A binder for this site on PstB, a phosphate import ATP-binding protein from Lactobacillales, faces a mixed surface. Aromatic and aliphatic side chains lie among charged residues and loop backbone, so covering the nonpolar groups risks stripping water from polar neighbours that then need new partners.

Target sequence: MNTPLLKMNQLGYEAEGKVILKGIDFSVEEGEFVTVTGPSGSGKSTLLKIIASMLSQTSGEILYQNKRVEDYEPTSYRKEVSYCFQTATLFDKTVEDNLAFPYEIRNQTFDRQKALSALNEVGLGAEYLAKAVNTLSGGEKQRVALIRNILFLPKVILLDEVTSALDSENQEIVRKLIHTLNQDQGVTVLWVTHNPVEIQLSSRIIHLVNGEMEESK

Starting minibinder, 90 residues: GLKKITEEEAREIAEQMIDFMFSFPPKTEKAIRKFVLGIVRFLEVNNFDIEETRDELFDEVVELLKDSIEAGESTRKIVKKLAKKLKELV

All structures and binding outcomes here are predicted, and none is measured. Each variant is made from and compared with the template, the best design up to that point.

## Variant 1: D19N

Binder Asp19, in helix 1, lies against target Met54 and Phe85. Computed against the starting template, D19N is positive for binding. Asn19 keeps the same neighbours, so the contacts do not explain the gain, although a neutral amide may be easier than a carboxylate to place beside nonpolar groups. D19N is carried forward.

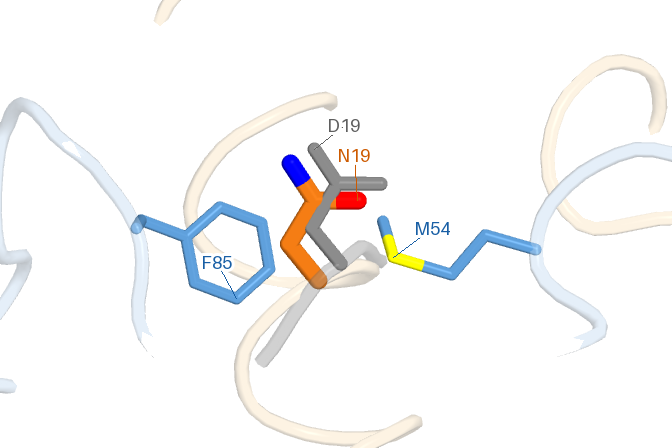
D19N beside target Met54 and Phe85, with the old side chain in gray, the new one in orange and target residues in blue. Each close-up shows one of several predicted models, with close polar atoms joined by dashes; some don't hold up in repeat predictions, and the text doesn't count them.

## Variant 2: F24N

Phe24, in the binder loop after helix 1, contacts target Phe101, Pro102, Ile105, Arg148 and Asn149. Assessed against the template, F24N is predicted to bind far worse. The variant cannot be placed reliably on the target, leaving its contacts unknown. This template probably depends on the large ring to anchor the loop, and the mutation is not kept.

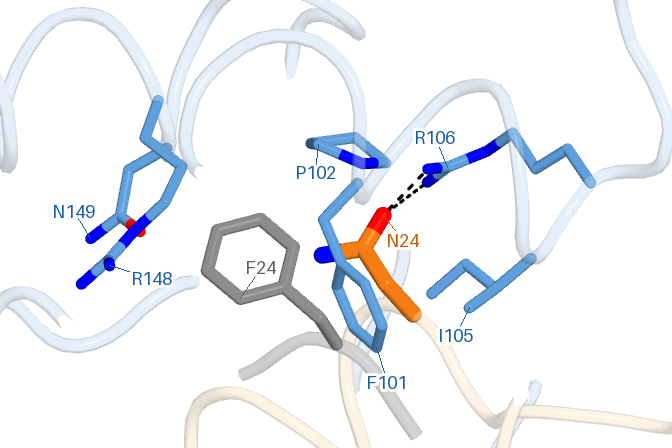
F24N with target Phe101, Pro102, Ile105, Arg106, Arg148 and Asn149.

## Variant 3: N19D, P26V and T75M

Binder Asn19 touches target Met54 and Phe85, the binder's loop residue Pro26 has no consistent partner, and its Thr75, in helix 4, grazes Met54. Carrying N19D, P26V and T75M, the binder is expected to bind better than the template.

Asp19 now forms a salt bridge with target Arg78 while staying against Phe85. Val26 covers target Phe101 and Ile105, and Met75 rests on Met54. Binder Glu15 also gains contacts, including a salt bridge with target Lys49. Added nonpolar burial may help, and a charge partner could make aspartate more acceptable than before, but no mutation can be credited individually. All three enter the template.

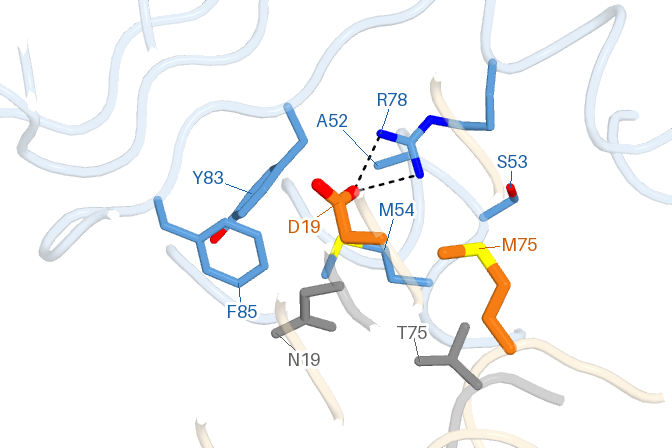
N19D and T75M with target Ala52, Ser53, Met54, Arg78, Tyr83 and Phe85.

## Variant 4: R41E and F42L

In binder helix 2, Arg41 lies along target Asp92 and Lys93, forming a salt bridge with the former, while Phe42 covers target Thr89, Leu90 and Phe91. Under R41E and F42L, predicted affinity falls sharply.

Glu41 only brushes Asp92, Leu42 makes no lasting contact, and the binder shifts on the target, with its Glu15 losing hold. Charge reversal and loss of the ring may both contribute. Neither mutation is retained.

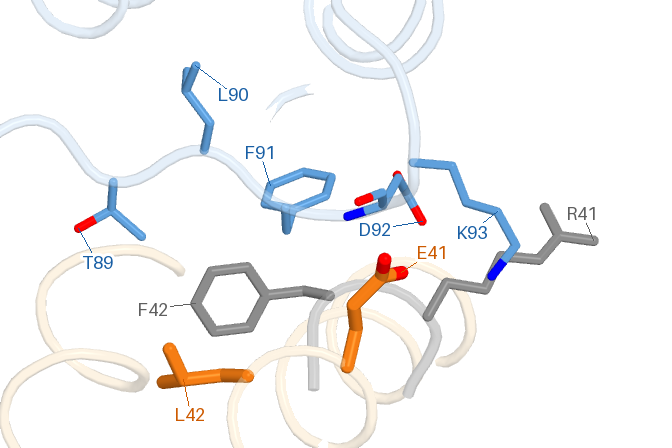
R41E and F42L with target Thr89, Leu90, Phe91, Asp92 and Lys93.

## Variant 5: V26L and G38N

Val26 in the binder loop touches target Phe101 and Ile105, and Gly38 in helix 2 shares a backbone-to-backbone hydrogen bond with target Asp92. With V26L and G38N, the modelled association is much weaker than in the template.

Leu26 has no stable partner, and Asn38 scarcely reaches Asp92. Glycine may permit a backbone approach that a side chain obstructs, though leucine could also fit the loop site poorly. The template stands.

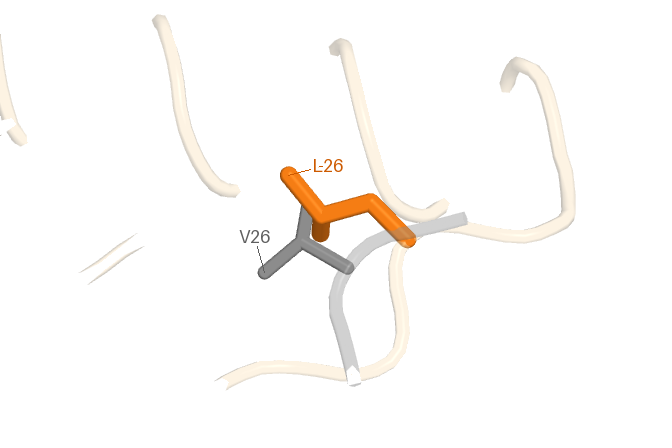
V26L, with the old binder overlaid on the new pose and no target residue near enough to draw.

## Variant 6: F22V

Binder Phe22, in helix 1, rests against target Pro74 and Arg78. The F22V variant is predicted to bind the target less well. Val22 touches target Met54 and makes a backbone hydrogen bond to Arg78, but the Pro74 contact disappears, as do the contacts of binder Glu15 with target Lys49, Met54 and Phe85. The shorter side chain may seat the helix differently. Phe22 stays.

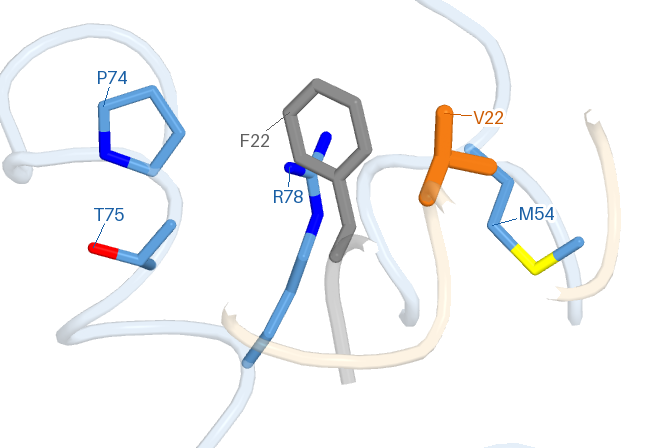
F22V with target Met54, Pro74, Thr75 and Arg78.

## Variant 7: A31Q

Binder Ala31, in helix 2, makes only marginal contact with target Ile105. Computed against the template, A31Q favors binding. Gln31 lies along Ile105 and hydrogen-bonds to its backbone, suggesting that glutamine supplies both the reach and the polar tip suited to this spot. Elsewhere, binder Pro25 meets target Thr75, while binder Phe42 leaves target Leu90. A31Q is carried forward.

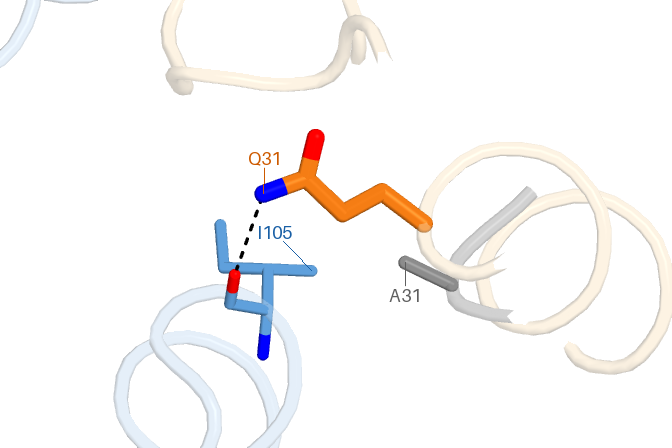
A31Q with target Ile105.

## Variant 8: Q16H

Binder Gln16, in helix 1, sits against target Thr89. When Q16H is compared with the template, its predicted binding is about equivalent. His16 preserves the contact and adds a hydrogen bond to Thr89. Such a bond may yield little net energy when it replaces bonds to water. The template keeps Gln16.

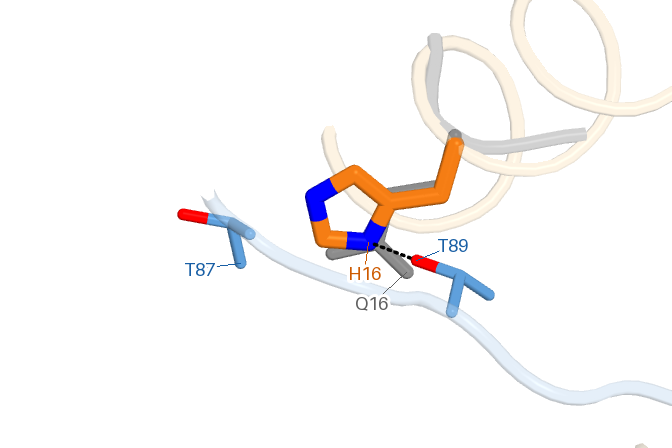
Q16H with target Thr87 and Thr89.

## Variant 9: K30L and F42K

In binder helix 2, Lys30 has no persistent target contact, and Phe42 leans on target Phe91. Carrying K30L and F42K, the binder is expected to bind far worse than the template.

Leu30 is likewise unengaged, Lys42 merely skims target Leu90, and binder Gln16 and Met17 lose their contacts with target Thr89 and Phe91, respectively. Exchanging an interface ring for a charge is the likelier cause, although it is not tested alone. Both mutations are dropped.

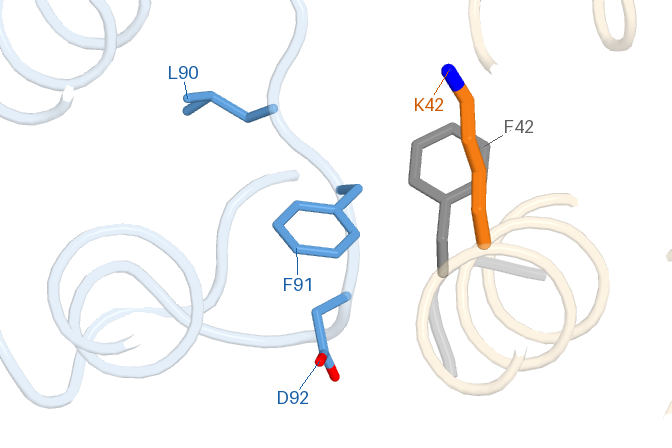
F42K with target Leu90, Phe91 and Asp92.

## Variant 10: F35L

Binder Phe35, in helix 2, spans target Phe91 and Phe101. Under F35L, computed affinity moves downward. Leu35 reaches only Phe101, which suggests that hydrophobicity alone is insufficient and that the breadth of the ring lets it meet both partners. Phe35 is retained.

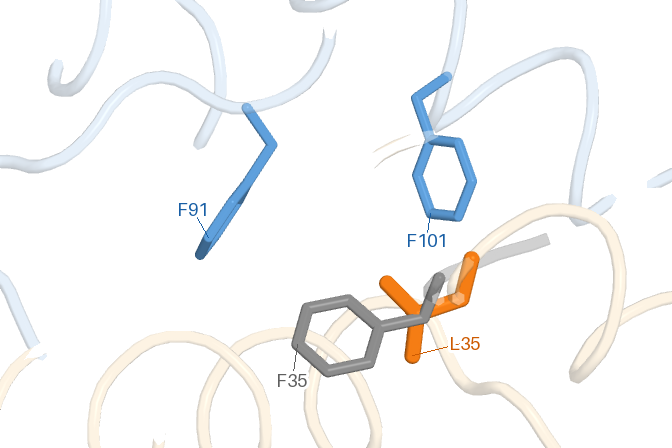
F35L with target Phe91 and Phe101.

## Variant 11: F20I

Binder Phe20, in helix 1, contacts target Phe91, Phe101 and Arg148. In the F20I variant, modelled binding is stronger than in the template. Ile20 touches the same residues, so the contacts leave the gain unexplained. A smaller side chain may simply fit more comfortably among the surrounding rings. F20I joins the template.

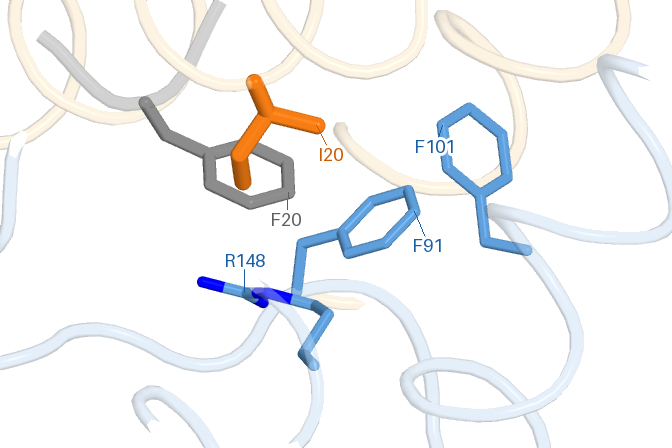
F20I with target Phe91, Phe101 and Arg148.

## Variant 12: I20N

Binder Ile20 occupies that site against target Phe91, Phe101 and Arg148. The I20N variant is predicted to bind about as well as the template. Asn20 loses Phe101 but keeps Phe91 and hydrogen-bonds to target Thr89 and Arg148. These polar bonds may offset the lost nonpolar contact, allowing two chemically different residues, both smaller than phenylalanine, to serve. Ile20 remains in the template.

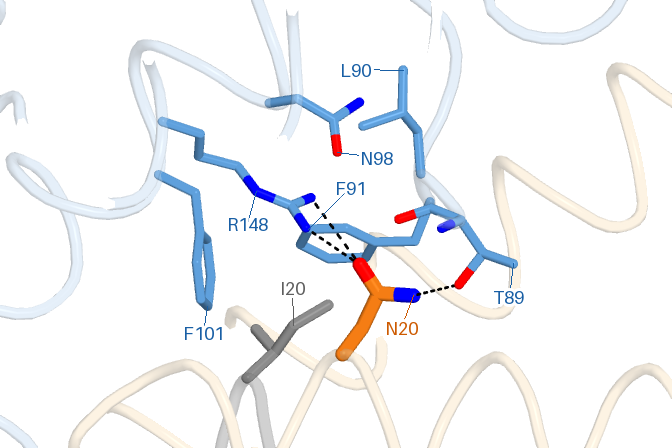
I20N with target Thr89, Leu90, Phe91, Asn98, Phe101 and Arg148.

## Variant 13: Q31M and V45M

In binder helix 2, Gln31 touches target Ile105 and bonds to its backbone, while Val45 contacts target Lys93 and Asn134, with a backbone hydrogen bond to the latter. Computed against the template, the combination of Q31M and V45M is strongly negative for binding.

Met31 disengages, whereas Met45 keeps the valine's contacts and adds target Val133. Binder Arg41 also comes near the like charge of target Lys93. Losing the glutamine's hydrogen bond is a plausible cause, but a penalty from the larger Met45 cannot be excluded. Neither mutation is kept.

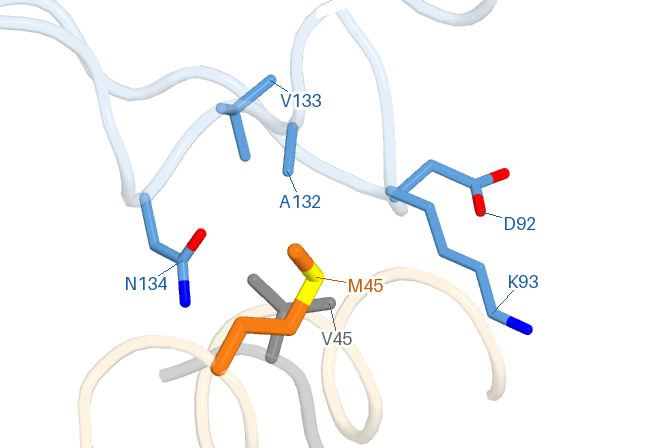
V45M with target Asp92, Lys93, Ala132, Val133 and Asn134.

## Variant 14: R41E

Binder Arg41 contacts target Asp92 and Lys93 from helix 2 and pairs with the Asp92 carboxylate. Assessed against the template, R41E alone is predicted to bind worse. Glu41 keeps both neighbours but loses the salt bridge, and probably faces repulsion from Asp92. The larger decline in variant 4 suggests an additional cost from F42L, although the templates differ. Arg41 stays.

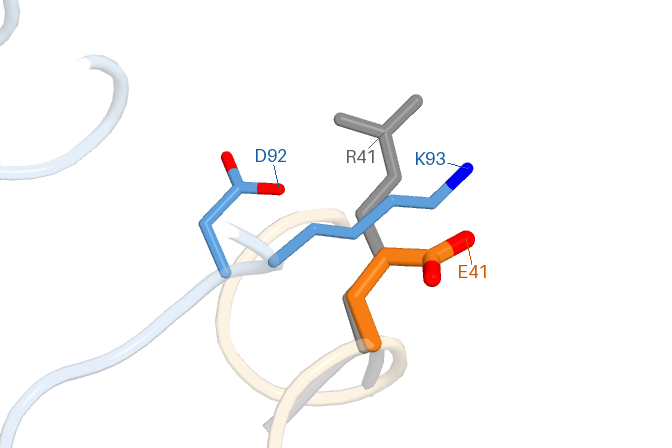
R41E with target Asp92 and Lys93.

## Variant 15: F24N and R76E

Phe24 in the binder loop now touches target Phe101, Pro102 and Arg148 and makes a backbone hydrogen bond to target Arg106. Binder Arg76, in helix 4, lies against target Leu55. Carrying F24N and R76E, the binder is expected to bind better than the template.

Asn24 retains Phe101 and Pro102. Glu76 keeps Leu55 and adds hydrogen bonds to target Tyr13 and the backbone of target Ser56, which may account for the gain, though R76E is not isolated. F24N alone is strongly unfavorable in variant 2, so residues acquired since, such as Val26 and Gln31, may now help secure the loop. Both mutations are carried forward.

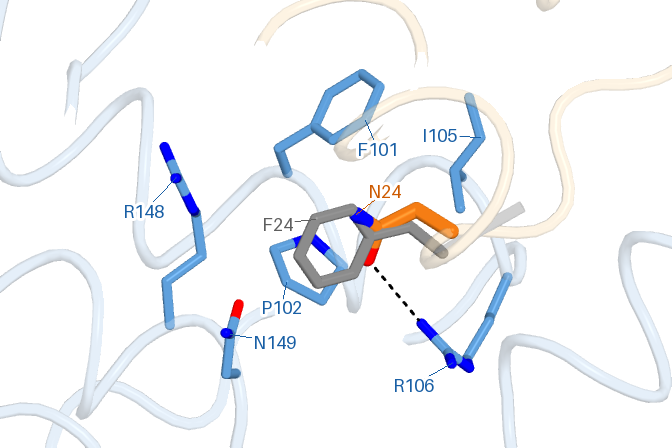
F24N with target Phe101, Pro102, Ile105, Arg106, Arg148 and Asn149.

## The resulting design and the target's preferences

Variant 15 is the best design overall, with predicted binding far better than that of the start and a confidently modelled interface. It differs from the start by F20I, F24N, P26V, A31Q, T75M and R76E.

Final sequence: GLKKITEEEAREIAEQMIDIMFSNPVKTEKQIRKFVLGIVRFLEVNNFDIEETRDELFDEVVELLKDSIEAGESMEKIVKKLAKKLKELV

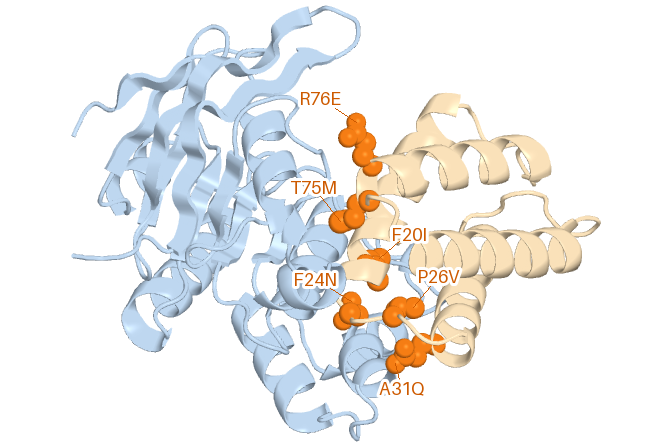
The final complex, with the target in pale blue, the binder in pale orange and side chains that differ from the start as orange spheres.

The predictions favor nonpolar coverage of target Phe91, Phe101 and Ile105, shared among binder Met17, Ile20, Val26, Phe35 and Phe42. Side-chain size depends on position. Phenylalanine is preferred at binder positions 22 and 35, and probably at 42, whereas position 20 does better with isoleucine and accepts asparagine about equally.

Around this core, the predictions favor matched polar groups on the binder: glutamine at 31 for the backbone of target Ile105, and arginine at 41 for target Asp92. The best model also pairs binder Glu15 and Asp19 with target Lys49 and Arg78, although asparagine is preferred at 19 in a setting without that salt bridge. Binder Val26, Met75 against target Met54, and Glu76 facing target Tyr13 and Ser56 are supported only in combination with other mutations.

The predictions argue against a negative charge at binder position 41, smaller aliphatic replacements at 22 and 35, and removing the ring at 24 without support elsewhere. Paired mutations also suggest caution over replacing Gly38 or Phe42, or introducing leucine at 26 or methionine at 31 or 45.